User: The target is Antitoxin VbhA domain-containing protein: MNVHSRRPDRSPEAIEKRRKAVEQARAANIRQGYVHDPVLEAANARYVAGDITTEEFREEMLARFKRA

The starting antibody Fv, numbered sequentially along each chain, is: VH: EVQLVESGGGLVQPGGSLRLSCAASGFTFSSYAMNWVRQAPGKGLEWVGEILSKVNGGTTHYAESVKGRFTISRDDSKNSLYLQMNSLKTEDTAVYYCARNNLGFTSSDDSDDPENPWGQGTTVTVSS VL: DIVMTQTPLSLSVTPGQPASISCKSSQSLEDILRTNYLNWVLQKPGQSPQRLIYEASNRFSGVPDRFSGSGSGTDFTLKISRVEAEDVGVYYCMQILQLTTFGQGTKLEIK

Predicted starting complex, target first:
């Protein structure tokens, strides 16, 4: 099938880069009335750890917030 | 209808103090981060500072030009935002606007509000 | 701080003709989710600022469809397909990825 499930880099440097990216987005959304969302924060944690790819992370966010 | 009304502006001497108020209505004030933005005569817009909602910690941040002299506070029970200005300088002369942050990635759907999320402004003149 | 640079700073347009305003940021305004934290506001003469565009390309409710925003990362553009007399004023880009900063403004006049 599809090889999109390539394992993300789990080096400390890659984890820190992903953590900073998530923190940037959270900080911007907090300024705009973000309310803590446990499903969002669980996805953030999986992305940071490298349990899901960047594309999988984006797909989860689109599905949660674009669903009509 | 979202409305923000600033008050408390006036003439003050350098080194003086002034307290601005912003009365909010038409939205759940406590859910939003609030901002002060100013505009000196003939100049562009300058961000002054922000205060986050209480649920997000109520944290304040300031432009470097005002840090240590200005304090932002809010009273959610009165739907009010405040700007305490101390040690005023002539460079602080401006129209001061309060503004609601209303752009959120995840939860704020207020992008459909047709009314301006900026107040009408209150004028502060710092002159000897 | 993220520096926002607008060009041109002044623009004079014949009614019915298009206008284009550029905004460049000193660092990317795009987050991991591909949201671009760039807004456009208009300040008409004697009025407070009013919102036009959020997230680089989305019009706020009530904004005429002759206004369009585009761009991503560090390069953004506001276009007015056919300028009308009511469009005069000063246009600002602003970023909200970090602590808010504004461009210098672009004054639009009718010639």

Advisor: All structures and effects discussed here come from computation, not experiment.

User: VL Tyr37 rests against target Ala28, and VL Leu97 against target Gln24. Should VL Y37H + L97M be considered a gain-of-binding variant?

Advisor: No, predicted binding is about neutral, so the starting design remains the baseline. Both contacts persist and the histidine hydrogen-bonds to target Gln32, but VL Ile32 loses contact with target Thr54.

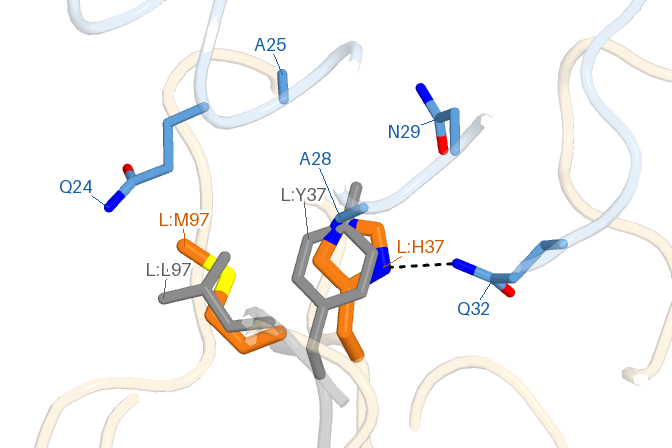
VL Y37H + L97M near target Gln24, Ala28 and Gln32, with old side chains gray, new ones orange and target residues blue. These views use one predicted model apiece and draw its polar contacts as dashes; the description keeps to bonds found in a majority of the models.

User: VL Leu33, in CDR-L1, contacts target Phe57, Arg58 and Met61. Does VL L33I + L97I leave affinity intact?

Advisor: No, predicted affinity drops sharply, and the complex cannot be modelled reliably. Isoleucine branches closer to the backbone and may fit poorly, but neither substitution can be singled out.

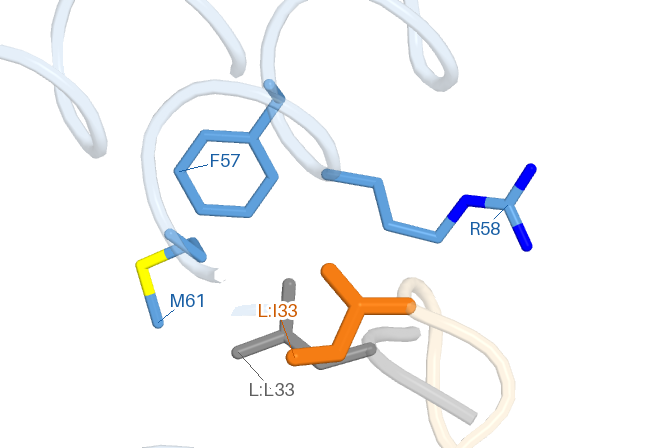
VL L33I beside target Phe57, Arg58 and Met61.

User: VL Arg34 lies against the similarly charged target Arg58. Would VL R34K + L97K bind better or worse than the baseline?

Advisor: Far worse, by prediction, with no dependable binding geometry. Lysine retains the positive charge at VL 34 and adds one at VL 97, which may be costly to bury.

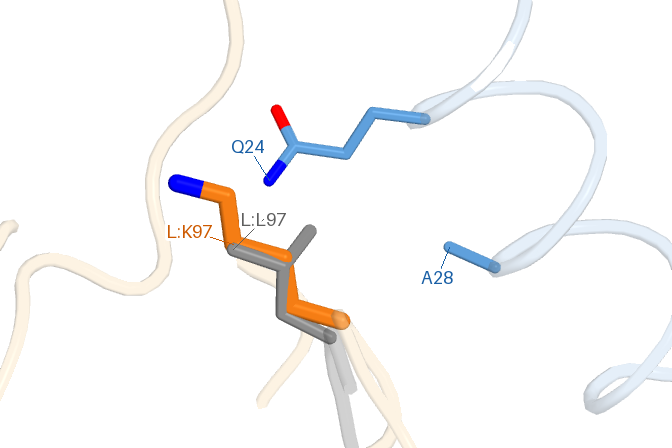
VL L97K beside target Gln24 and Ala28.

User: VH Leu52, in CDR-H2, touches target Ile30, while VH Gly104, in CDR-H3, has no consistent partner. Does VH L52V + G104A improve binding?

Advisor: No, it makes predicted binding worse. Valine still reaches target Ile30, and alanine grazes target Gln32. These contacts do not explain the loss.

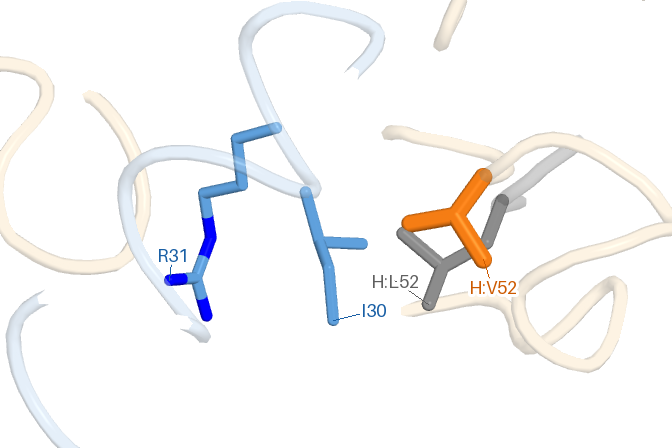
VH L52V near target Ile30 and Arg31.

User: VL Ile32 meets target Ala21, Tyr47 and Thr54, with a backbone hydrogen bond to Arg58. VL Leu99 brushes target Arg31. Is VL I32Y + L99P a gain-of-binding variant?

Advisor: Yes, it is predicted to gain binding and becomes the baseline. Tyrosine nestles among target Ala21, Val22, Ala25, Tyr47 and Phe57, hydrogen-bonds to Asn44 and makes a backbone hydrogen bond with Thr54. Proline settles against target Arg31, although the salt bridge from VH Glu50 to that arginine is lost. A ring with a polar tip plausibly suits the largely nonpolar pocket between the helices, but either substitution could contribute.

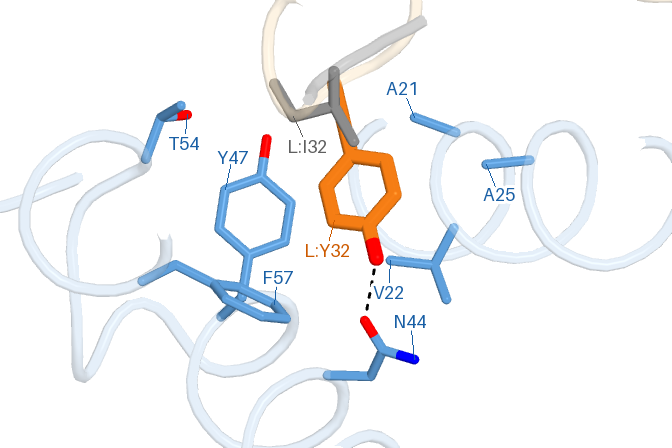
VL I32Y among target Ala21, Val22, Asn44, Tyr47 and Phe57.

User: Does VL Y32L + P99L, replacing both of those new residues, leave affinity intact?

Advisor: No, modelled affinity falls steeply. VL Leu32 keeps much of the packing but loses target Ala25 and the Asn44 bond, while VL Leu99 hardly reaches target Arg31. The VH Glu50 salt bridge returns, apparently without compensating.

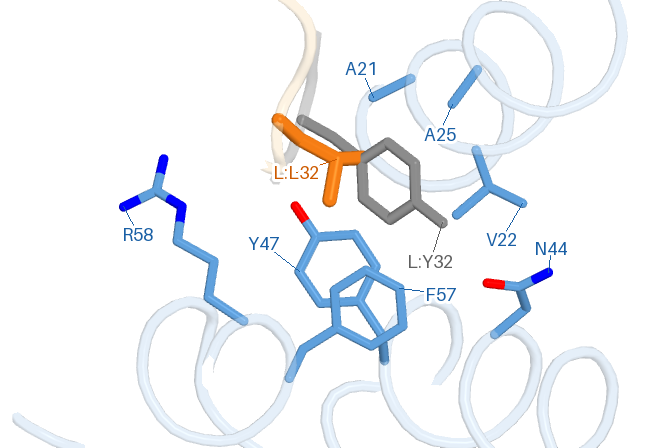
VL Y32L near target Ala25, Asn44, Tyr47 and Phe57.

User: VH Phe105 only skims target Asn29 in the baseline. Would VH F105H bind better or worse?

Advisor: Neither; the prediction is about the same, and phenylalanine stays. Histidine skims target Gln32 instead, suggesting that neither ring contributes much here.

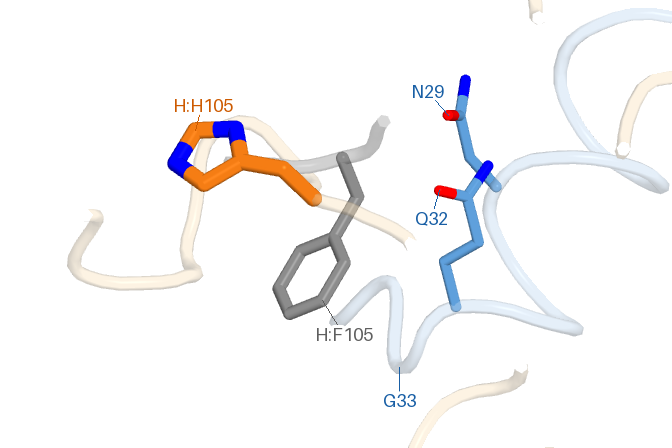
VH F105H beside target Asn29, Gln32 and Gly33.

User: Does VL Y32L alone, removing the pocket tyrosine, improve binding?

Advisor: No, computed binding is worse. Leucine retains target Tyr47 and Phe57 but loses Ala21, Val22, Ala25 and Asn44. With VL Pro99 unchanged, the tyrosine itself matters, probably through both its reach and its hydroxyl.

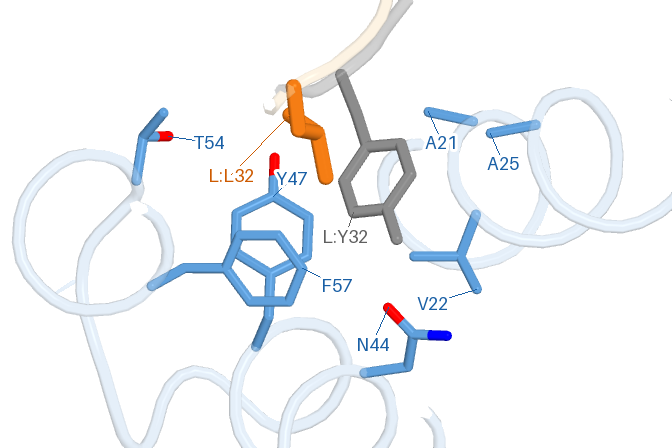
VL Y32L among target Ala21, Val22, Ala25 and Asn44.

User: In CDR-L3, VL Leu97 touches target Gln24 and has a backbone hydrogen bond to Arg31, while VL Thr100 makes no lasting contact. Should VL L97F + T100P count as gaining binding?

Advisor: Yes, a gain is predicted, and both substitutions enter the baseline. Phenylalanine keeps the same partners and proline acquires none, so the contacts leave the gain unexplained. Broader packing or a stiffer loop might contribute.

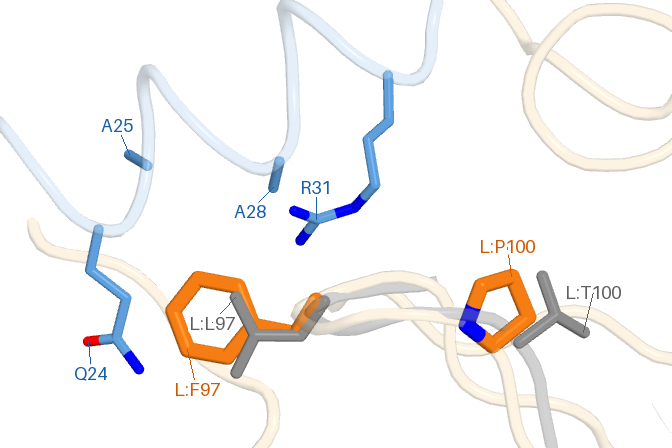
VL L97F + T100P near target Gln24, Ala28 and Arg31.

User: VL Y32I + F97L restores the starting residues in the pocket and beside target Gln24. Is affinity intact?

Advisor: No, expected affinity drops greatly. Leucine preserves the contacts at VL 97, but isoleucine misses target Ala25 and Asn44. That again suggests a role for tyrosine, though both reversions may matter.

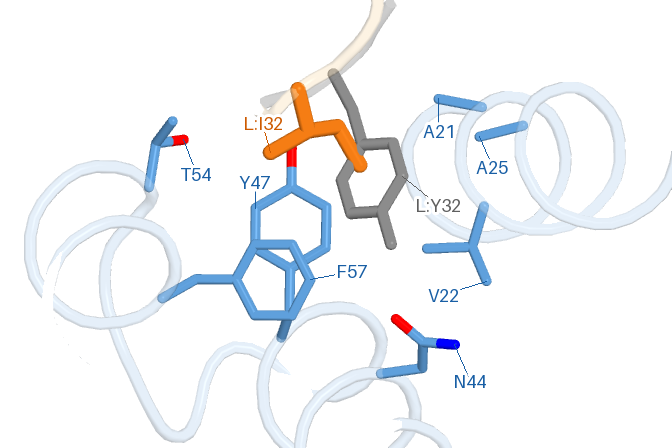
VL Y32I near target Ala25, Asn44, Tyr47 and Phe57.

User: VH Ala33, in CDR-H1, lightly touches target Arg31. Would VH A33S bind better or worse?

Advisor: Worse than the baseline, in the model. Serine grazes target Ile30, and hydrogen bonds to target Gln32 appear elsewhere, but VL Phe97 loses its backbone bond to target Arg31. The added hydroxyl may disturb how that arginine sits.

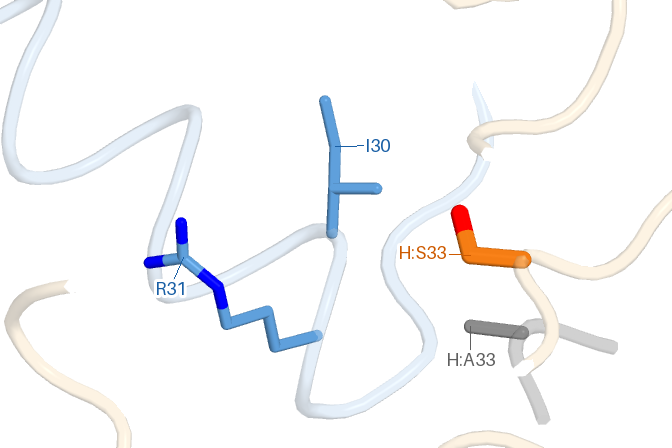
VH A33S beside target Ile30 and Arg31.

User: VH Asn56 rests on target Ile30, and VH Ser107 has no regular contact. Does VH N56F + S107Q improve binding?

Advisor: No, predicted binding is much worse. Phenylalanine reaches target Arg26, Ile30, Tyr34 and His36, and glutamine bonds to the target Val35 backbone. However, VL Phe97 again loses its bond to target Arg31, so the added bulk may displace the binder.

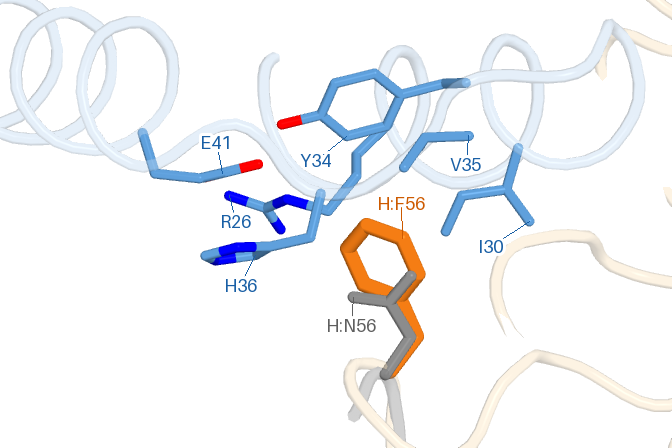
VH N56F near target Arg26, Ile30, Tyr34 and His36, with the old binder overlaid on the new pose.

User: VL Tyr32 still fills its pocket and bonds to target Asn44. With VL Phe97 and Pro100 present, is VL Y32L a gain-of-binding variant?

Advisor: No, the predicted loss is large, and no trustworthy pose emerges. The altered CDR-L3 apparently cannot make up for the tyrosine.

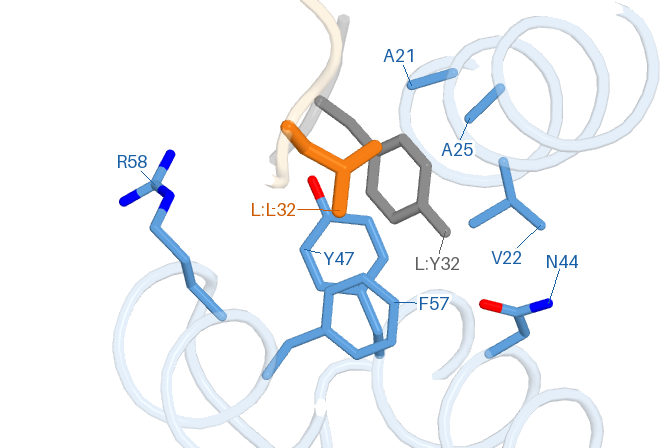
VL Y32L beside target Val22, Asn44, Tyr47 and Phe57.

User: VH Gly104 still lacks a stable contact. Does VH G104K leave affinity unchanged?

Advisor: No, predicted affinity actually increases, making this the baseline. Lysine lies against target Gln32, and their backbones hydrogen-bond. VH Val55 also gains contact with target Val35, and VL Ile96 a backbone bond to target Arg31. No salt bridge to the lysine appears, so packing and loop shape are likelier reasons than charge.

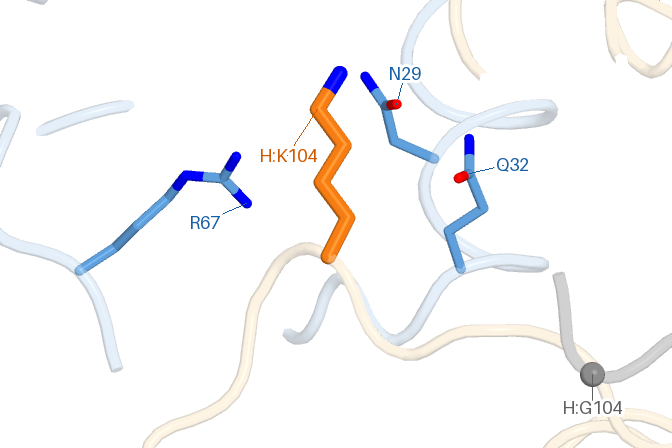
VH G104K near target Asn29, Gln32 and Arg67, with the old binder overlaid on the new pose.

User: VH Asn102 brushes target Arg31 and Gln32. VL Leu33 contacts target Phe57 and Arg58, with a backbone bond to the latter. Would VH N102S + VL L33I bind better or worse?

Advisor: Neither; computed binding is similar, and the baseline stands. Both positions keep their contacts, though VL Ile96 loses its bond to target Arg31. Isoleucine seems tolerable here, so the earlier VL L33I + L97I loss may reflect L97I or the different background.

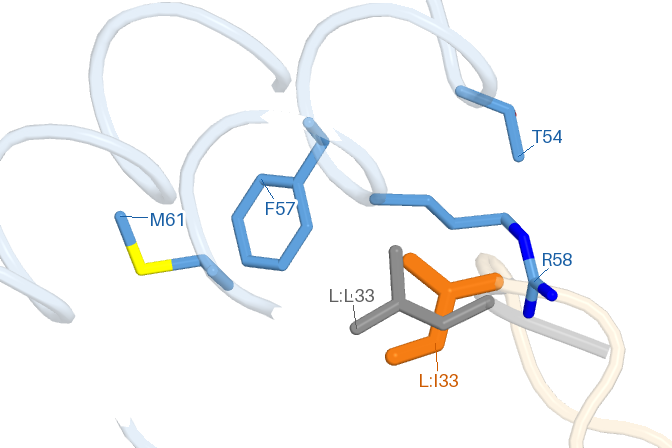
VL L33I near target Thr54, Phe57, Arg58 and Met61.

User: VH Asn56 now touches target Ile30 and bonds to the Tyr34 backbone, while VH Thr106 has no persistent partner. Does VH N56W + T106S improve binding?

Advisor: No, modelled binding is far worse. Tryptophan spreads across target Arg26, Ile30, Tyr34 and His36, while serine stays unengaged. Despite some new contacts elsewhere, VH Ala33 and Leu52 lose target Arg31, and VH Val55 loses target Val35. A large ring may again be unseating its neighbours.

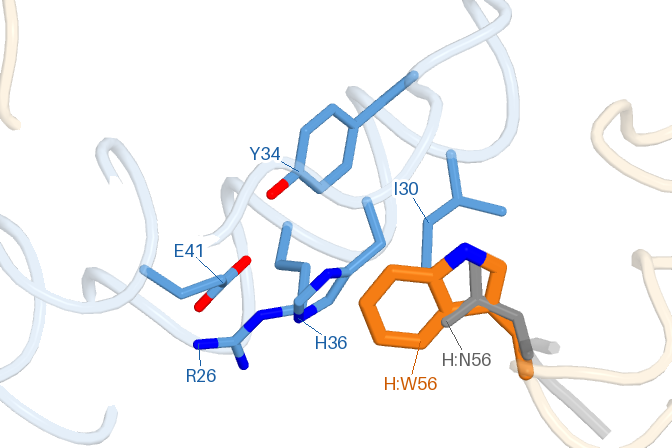
VH N56W near target Arg26, Ile30, Tyr34 and His36, with the old binder overlaid on the new pose.

User: Which design is best overall?

Advisor: The one carrying VH G104K and VL I32Y + L97F + L99P + T100P, predicted to bind far better than the start: VH: EVQLVESGGGLVQPGGSLRLSCAASGFTFSSYAMNWVRQAPGKGLEWVGEILSKVNGGTTHYAESVKGRFTISRDDSKNSLYLQMNSLKTEDTAVYYCARNNLKFTSSDDSDDPENPWGQGTTVTVSS VL: DIVMTQTPLSLSVTPGQPASISCKSSQSLEDYLRTNYLNWVLQKPGQSPQRLIYEASNRFSGVPDRFSGSGSGTDFTLKISRVEAEDVGVYYCMQIFQPPTFGQGTKLEIK

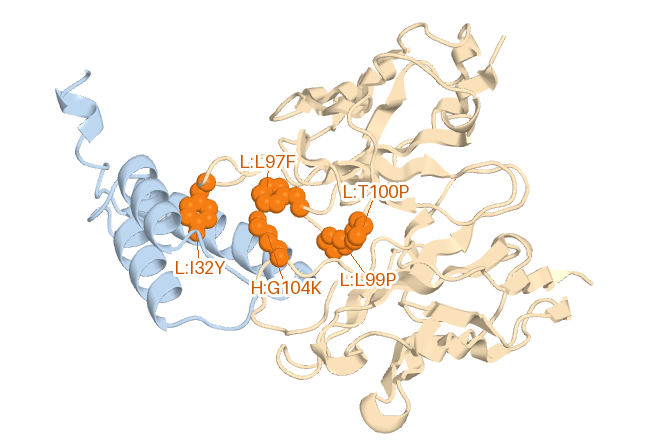
The final complex, with the target pale blue, the binder pale orange and substituted side chains as orange spheres.

User: What does this target want from a binder?

Advisor: The predictions most clearly favor tyrosine at VL 32, filling the pocket between helices and bonding to target Asn44, with an aliphatic VL 33 against target Phe57 and Arg58.

They also favor enclosing target Arg31 with small VH Ala33, acidic VH Glu50, nonpolar VH Leu52 and backbone hydrogen bonds from CDR-L3. Lysine at VH 104 engages the adjacent target Gln32. VL Phe97, Pro99 and Pro100 belong to favorable variants, though none is tested alone.

The predictions argue against leucine or isoleucine at VL 32 and serine at VH 33. Paired substitutions also cast doubt on isoleucine or lysine at VL 97, and on large aromatics at VH 56, where compact, polar asparagine fares better despite touching less of the target.